Side-chain changes in an antibody Fv against RaiA

The antibody covered a patch of the ribosome-associated translation inhibitor RaiA, from Bacteria candidate phyla, where the starts of two helices met nearby strands and loops. Hydrophobic side chains lay there among several acids and a loop arginine. All structures and binding effects below were computed, not measured, and may be mistaken.

Target sequence: MNIKITGKHLEISPEIKNFIEESLKHIEKFEHNVMDCEVIIELNGRRYKVEIDVDVKKHRFVSSDESYDLMTSIDKAIDKMKTQLKKFEEKKHDR

Starting antibody: VH: QVQLVQSGAEVKKPGSSVKVSCKASGGTFIYVYMHWVRQAPGQGLEWIGRIYPEDGETNYNQKFKGRATITADKSTSTAYMELSSLRSEDTAVYYCARDMVDLPTTLSYWGQGTLVTVSS VL: QIQLTQSPSSLSASVGDRVTITCSASSSVKAVYWYQQKPGKAPKAWIYYTSFLASGVPSRFSGSGSGTDYTLTISSLQPEDFATYYCQQDNNGLVTFGGGTKVEIK

Computed backbone of the complex, before any changes:
Amino acid sequence: MNIKITGKHLEISPEIKNFIEESLKHIEKFEHNVMDCEVIIELNGRRYKVEIDVDVKKHRFVSSDESYDLMTSIDKAIDKMKTQLKKFEEKKHDR
Amino acid sequence: QVQLVQSGAEVKKPGSSVKVSCKASGGTFIYVYMHWVRQAPGQGLEWIGRIYPEDGETNYNQKFKGRATITADKSTSTAYMELSSLRSEDTAVYYCARDMVDLPTTLSYWGQGTLVTVSS
Amino acid sequence: QIQLTQSPSSLSASVGDRVTITCSASSSVKAVYWYQQKPGKAPKAWIYYTSFLASGVPSRFSGSGSGTDYTLTISSLQPEDFATYYCQQDNNGLVTFGGGTKVEIK
């Protein structure tokens, strides 16, 4: 899985890169065909908006979250993505 | 890189006030929180409050509301903490500490500390 | 205001021992942050967001927990780990620290 992290109006530290990469390792548990993952982080005032875009063959999944705590916004955006990918896998097995 | 340099040690009488300064260099001063934390001799860390220098917004530990005033001067990249009505229990090392733009909440940088001694 | 209770308040252990420090919050928090402080020095950020090591922190340190219960663990205690460790939380801009845990090496 290729992970691209882009910061808008902030520089992304190694700590945040490591946090995102470690947290995204669990996505491969749900979908082995994830090829590309883009994480966009935007700071507006004191609010951190995190958007995650995941490409799975012919399908694209997008999640986002926004709060005053970057780590929280990342965690919640990843959890929303995991939920989408889990539902996608379950539908593939239902017929 | 980021450095926080505090004013020197002070000896104060009960009932007086003290104002400790913290000059920041390296990196942003405006878009991060500056915190004040104290430590009495042999005791733990006690959070006093914080300021966001861009707009001057503050949050205080309820224990210090009414006695502590935290300010910032953007032109000199300096934060201040003033504690009034000093008592002997206020004898402590006072630290300034700062987070990072992309790692808020974590106090990544600390000043060297300022010893304030309150005695009669 | 959320109170953080650390346990134990102090401990003595031998080099190579596994050491565990707990931090309990009076109500649920999103994460805790850990600091190491050596005598006469300012604290250093040690673990951020519950489980992530600050730069330069040895891999023998780990953090875990959720809700109200959090831990810092040293898998194999070294002489340089003699210090006091503090947990911290932030609830809407209101910060509290735990009382600290002093780790002494026998």

H: and L: mark the antibody's heavy and light chains, each numbered sequentially, and residues without a prefix are the target's. At the start, CDR-H1 and CDR-H2 surrounded R46, CDR-H3 reached S13, I16, Y48, L70 and M71, and the light chain met E15, F19, E22, M71 and D75.

1. H:L107M/L:A54M changed residues in CDR-H3 and CDR-L2, neither in steady contact with the target. The predicted effect was a tighter hold. L:M54 rested against E15, and neighboring L:S55 gained hydrogen bonds to that glutamate, while H:M107 made no lasting contact. The longer light-chain residue may have extended the interface, though its share was not isolated. Both changes were carried forward.

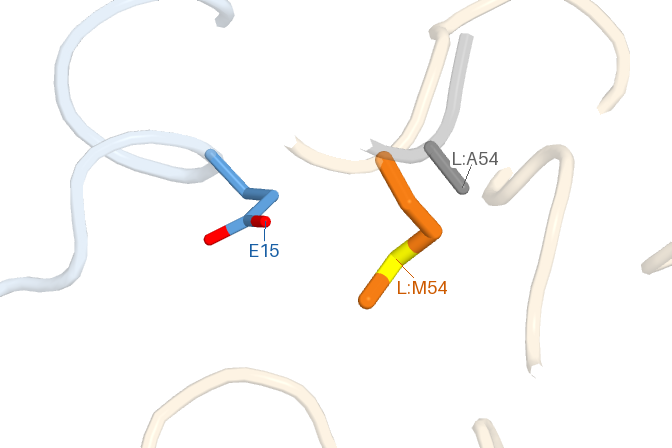
L:A54M beside E15, with the old side chain gray, the new one orange and target residues blue. Each close-up shows one of several predicted models, with close polar atoms joined by dashes; only those that persist from model to model count as bonds in the text.

2. H:Y33D/H:P104I replaced a CDR-H1 tyrosine that lay against R46 and hydrogen-bonded to it, and a CDR-H3 proline touching Y48. Given this pair, the model expected greatly diminished binding. The antibody could not be placed reliably, so the new contacts were unknown. Loss of the ring beside R46, or of proline's restraint on the loop, could have been responsible.

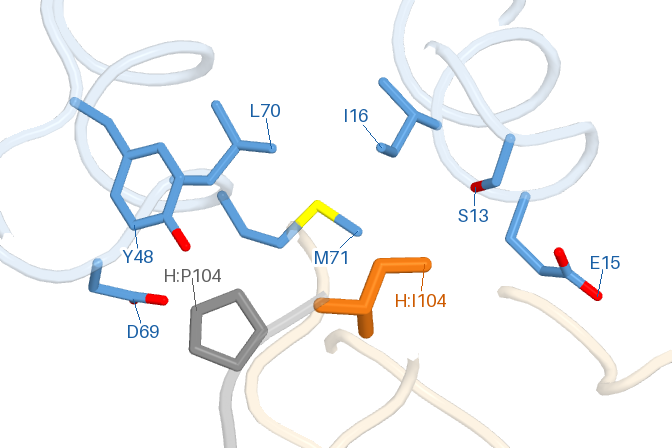
H:P104I with nearby Y48, L70 and M71.

3. H:D102E/L:K30N altered a CDR-H3 aspartate that touched I16 and hydrogen-bonded to the side chain and backbone of S13, along with a CDR-L1 lysine against T72. When this was modeled, the complex was destabilized. H:E102 still touched S13 and I16 but lost the hydrogen bonds, and L:N30 let go of T72. Glutamate may have been too long to engage the start of the helix, although either loss could have mattered.

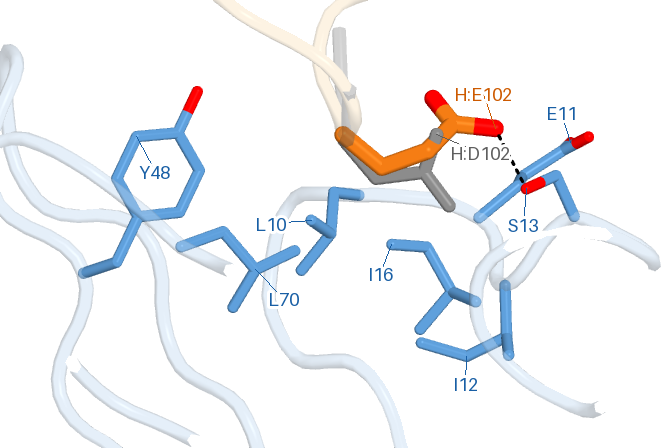
H:D102E near I12, S13 and I16.

4. H:Y52W/L:F52I changed a CDR-H2 tyrosine that touched R46 and hydrogen-bonded to the G45 backbone, and a CDR-L2 phenylalanine lying on F19 and E22. The pair appeared strongly detrimental to predicted binding. No dependable arrangement of the complex emerged. Tryptophan might have crowded the target loop, or isoleucine might have covered F19 less well than a flat ring.

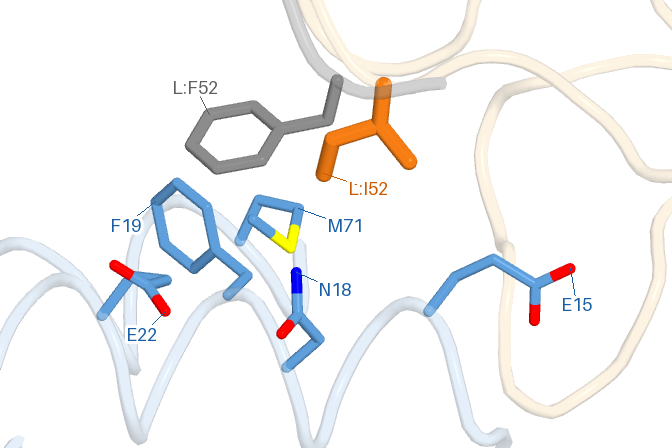
L:F52I near F19, E22 and M71.

5. H:Y52R/L:Y48R replaced the same heavy-chain tyrosine and a framework tyrosine that touched E15 and M71 and hydrogen-bonded to the E15 backbone. Applied to the best design so far, it yielded a far looser predicted binder. Its position on the target was unresolved. Repulsion between H:R52 and R46 was one plausible cause, and burial of a charge near M71 another.

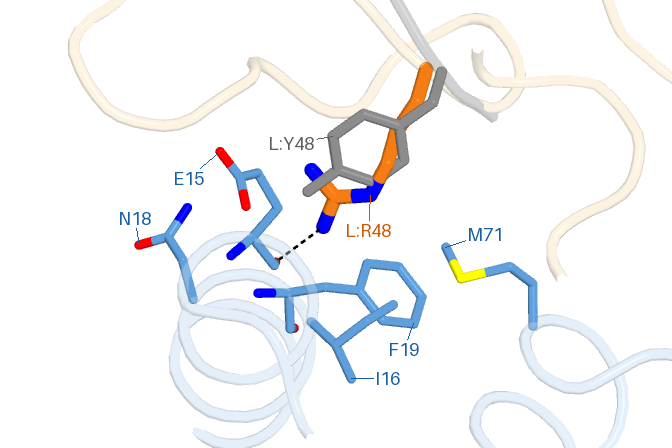
L:Y48R among E15, I16, F19 and M71.

6. L:F52Y added a hydroxyl to the ring resting on F19 and E22. The computed hold was neither tighter nor looser. Tyrosine kept the same partners, suggesting that the ring did the work here and the hydroxyl added little. Phenylalanine was retained.

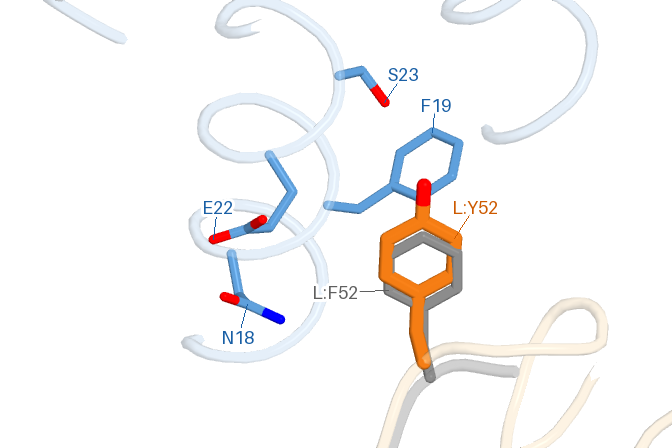
L:F52Y beside F19 and E22.

7. H:T106P/L:M54A put proline at a CDR-H3 position with no stable target contact and removed the methionine touching E15. The model expected binding to be sharply diminished. It gave no trustworthy interface to inspect. Since the starting design had formed an interface with L:A54, distortion of CDR-H3 by proline was a reasonable but unconfirmed suspicion.

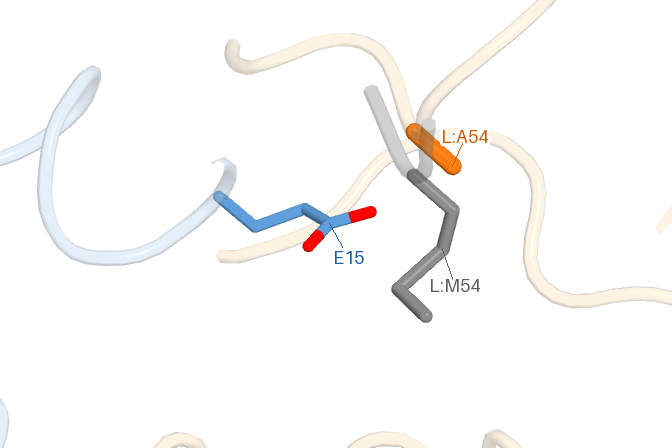
L:M54A next to E15.

8. H:Y33D/L:L53Y replaced the tyrosine hydrogen-bonded to R46 and a CDR-L2 leucine without a regular target partner. The modeled complex was destabilized. H:D33 only grazed R46, L:Y53 scarcely reached E15, and the positive H:R50 now sat near R46. Despite its complementary charge, aspartate was probably too short to stand in for the ring, though it was never tested alone.

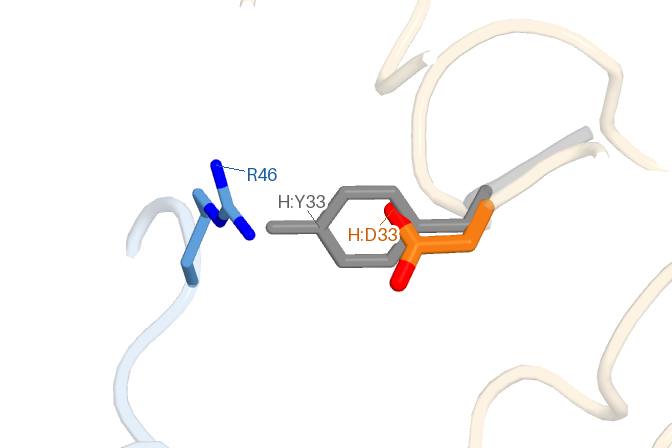
H:Y33D beside R46.

9. H:D55Q/H:D102V removed two aspartates, one salt-bridged to R46 from CDR-H2 and the other hydrogen-bonded to S13 and touching I16. In the prediction, this appeared severely detrimental to binding. The binding mode was left uncertain. Glutamine cannot form a salt bridge and valine's side chain cannot hydrogen-bond, so two polar anchors may have gone at once.

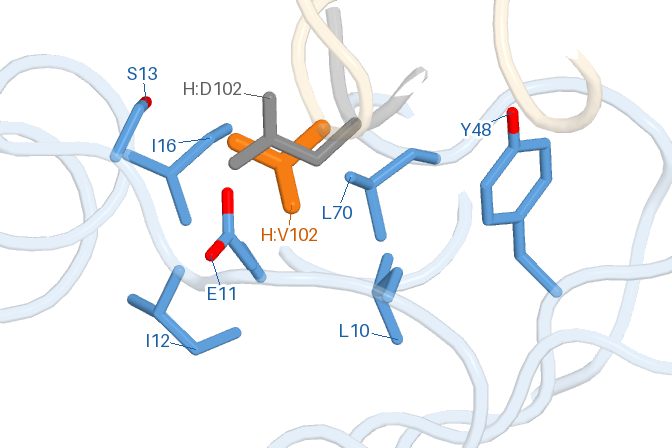
H:D102V near I12, S13 and I16.

10. H:M34I changed a CDR-H1 residue that did not consistently touch the target. It yielded a binder predicted to be about equivalent to the best design so far. Isoleucine also stayed out of the interface, which probably explained why this hydrophobic exchange mattered little. Methionine was kept.

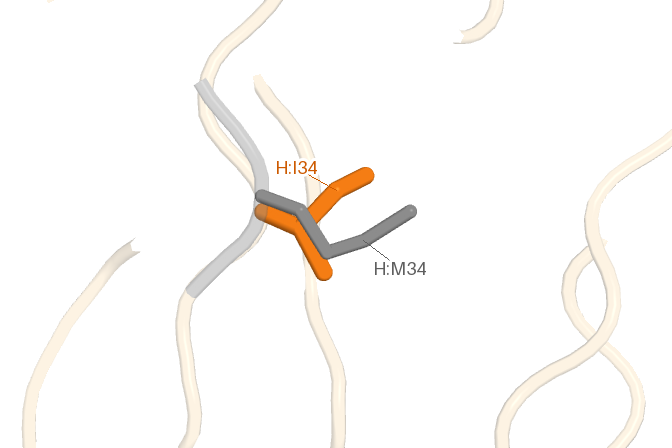
H:M34I, with no target residue close enough to draw.

11. H:Y52V/L:K30E replaced the tyrosine contacting G45 and R46 and the lysine on T72. The predicted hold was looser. H:V52 lost the G45 hydrogen bond and only brushed R46. L:E30 touched and hydrogen-bonded to T72 but brought its negative charge near D75, while H:D102 gained contact with I12. The lost ring, the repulsion or both presumably outweighed those gains.

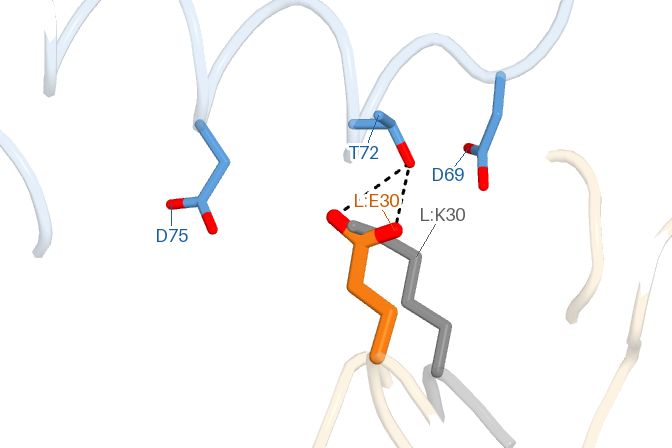
L:K30E with D69, T72 and D75.

12. L:Y48V/L:Y49R removed adjacent tyrosines. The first touched E15 and M71 and hydrogen-bonded to the E15 backbone, and the second, in CDR-L2, lay on F19 and M71 and hydrogen-bonded to D75. Given these changes, the model expected improved binding. L:V48 had no steady partner, but L:R49 formed a salt bridge with D69, hydrogen-bonded to T72 and stayed against M71. H:L103 also gained contact with I16. Arginine seemed suited to this spot, offering an aliphatic stem to the methionine and a charge to the acid, while valine may have made room. Both changes were carried forward.

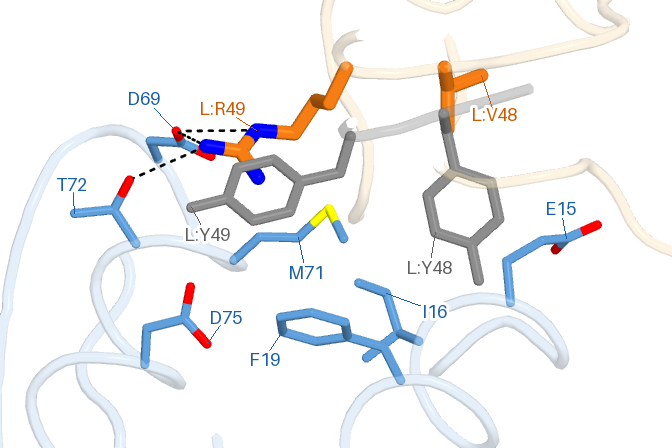
L:Y48V/L:Y49R among E15, F19, D69, M71, T72 and D75.

13. H:L103Q/L:F52G changed the CDR-H3 leucine on I16 and M71 and the phenylalanine now on F19 and M71. When the pair was modeled, the complex was heavily destabilized. No reliable placement was found. Making one side chain polar and deleting the other probably left the hydrophobic patch between the helices poorly covered.

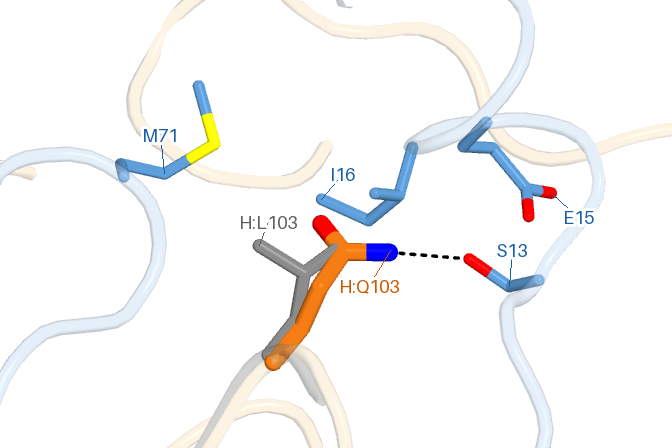
H:L103Q near I16 and M71.

14. H:V101Q replaced a CDR-H3 valine that touched L10 and hydrogen-bonded through its backbone to Y48. The change appeared beneficial to predicted binding. Glutamine kept both interactions, reached L43 and added a hydrogen bond to the E11 backbone, although H:P104 lost contact with Y48. Its length apparently let it lie along the leucines while its amide found a polar partner. The change was carried forward.

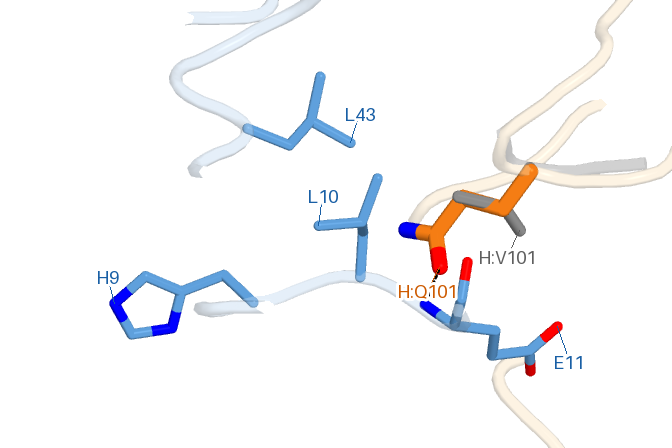
H:V101Q with H9, L10, E11 and L43.

15. L:R49Y restored tyrosine in place of the arginine that paired with D69 and touched M71. It yielded a looser predicted binder than the best design so far. Tyrosine contacted F19, M71 and D75 and hydrogen-bonded to D75, but the salt bridge was gone. H:P104 regained Y48, while H:Q101 lost its bond to E11. This single reversal supported a role for arginine itself, probably through charge pairing and perhaps through the seating of CDR-H3.

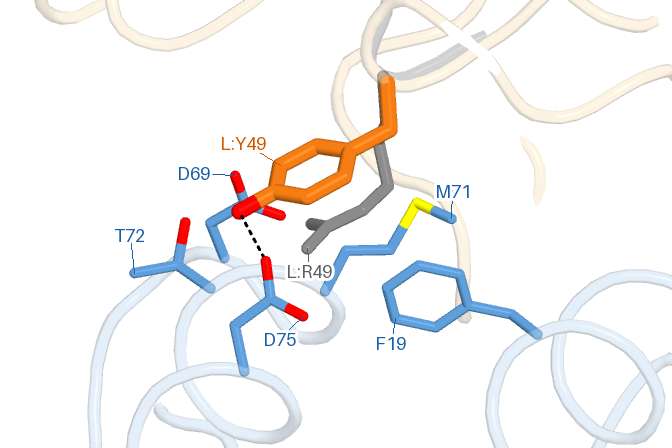
L:R49Y near F19, D69, M71 and D75, with the old binder laid onto the new pose.

16. L:R49Y/L:F52Y again removed the arginine at D69 and M71, and also changed the phenylalanine touching E15, F19 and M71. The computed hold was much looser. L:Y49 touched D69 and M71 and hydrogen-bonded to T72, while L:Y52 kept F19 and M71 but lost E15. H:Y33 settled against R46, and H:P104 against Y48. The missing salt bridge likely contributed, but the contacts did not clearly explain the larger drop. L:F52Y had been neutral in trial 6, so its effect may have depended on its neighbors.

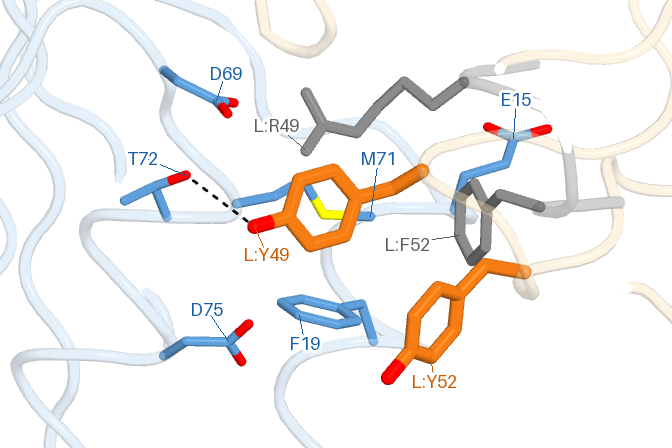
L:R49Y/L:F52Y among E15, F19, D69, M71, T72 and D75.

The best design overall came from trial 14 and was predicted to bind far better than the start. It carried H:V101Q/H:L107M/L:Y48V/L:Y49R/L:A54M.

Final antibody: VH: QVQLVQSGAEVKKPGSSVKVSCKASGGTFIYVYMHWVRQAPGQGLEWIGRIYPEDGETNYNQKFKGRATITADKSTSTAYMELSSLRSEDTAVYYCARDMQDLPTTMSYWGQGTLVTVSS VL: QIQLTQSPSSLSASVGDRVTITCSASSSVKAVYWYQQKPGKAPKAWIVRTSFLMSGVPSRFSGSGSGTDYTLTISSLQPEDFATYYCQQDNNGLVTFGGGTKVEIK

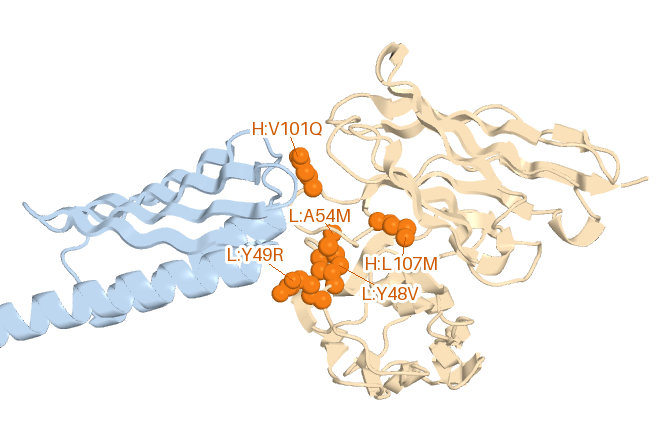
The whole final complex, with the target pale blue, the binder pale orange and side chains that differ from the start as orange spheres.

The predictions favored a hydrophobic center ringed by well-matched polar contacts. H:L103 and an aromatic ring at L:F52 covered I16, F19 and M71. Single changes gave the clearest support to a long amide at H:Q101, reaching L10, L43 and the E11 backbone, and a long positive side chain at L:R49, facing D69. The favored design also kept a short acid at H:D102 for S13 and enclosed R46 with the rings of H:Y33 and H:Y52 and the acids H:D55 and H:E57. H:R98 and the H:T28 backbone engaged E11, while L:M54 and L:S55 met E15.

The predictions disfavored returning L:R49 to tyrosine. On the less certain evidence of paired changes, they also argued against disturbing the rings and acids around R46, lengthening or removing the acid at S13, stripping the hydrophobic center, placing an acid near D75, and adding or removing proline in CDR-H3.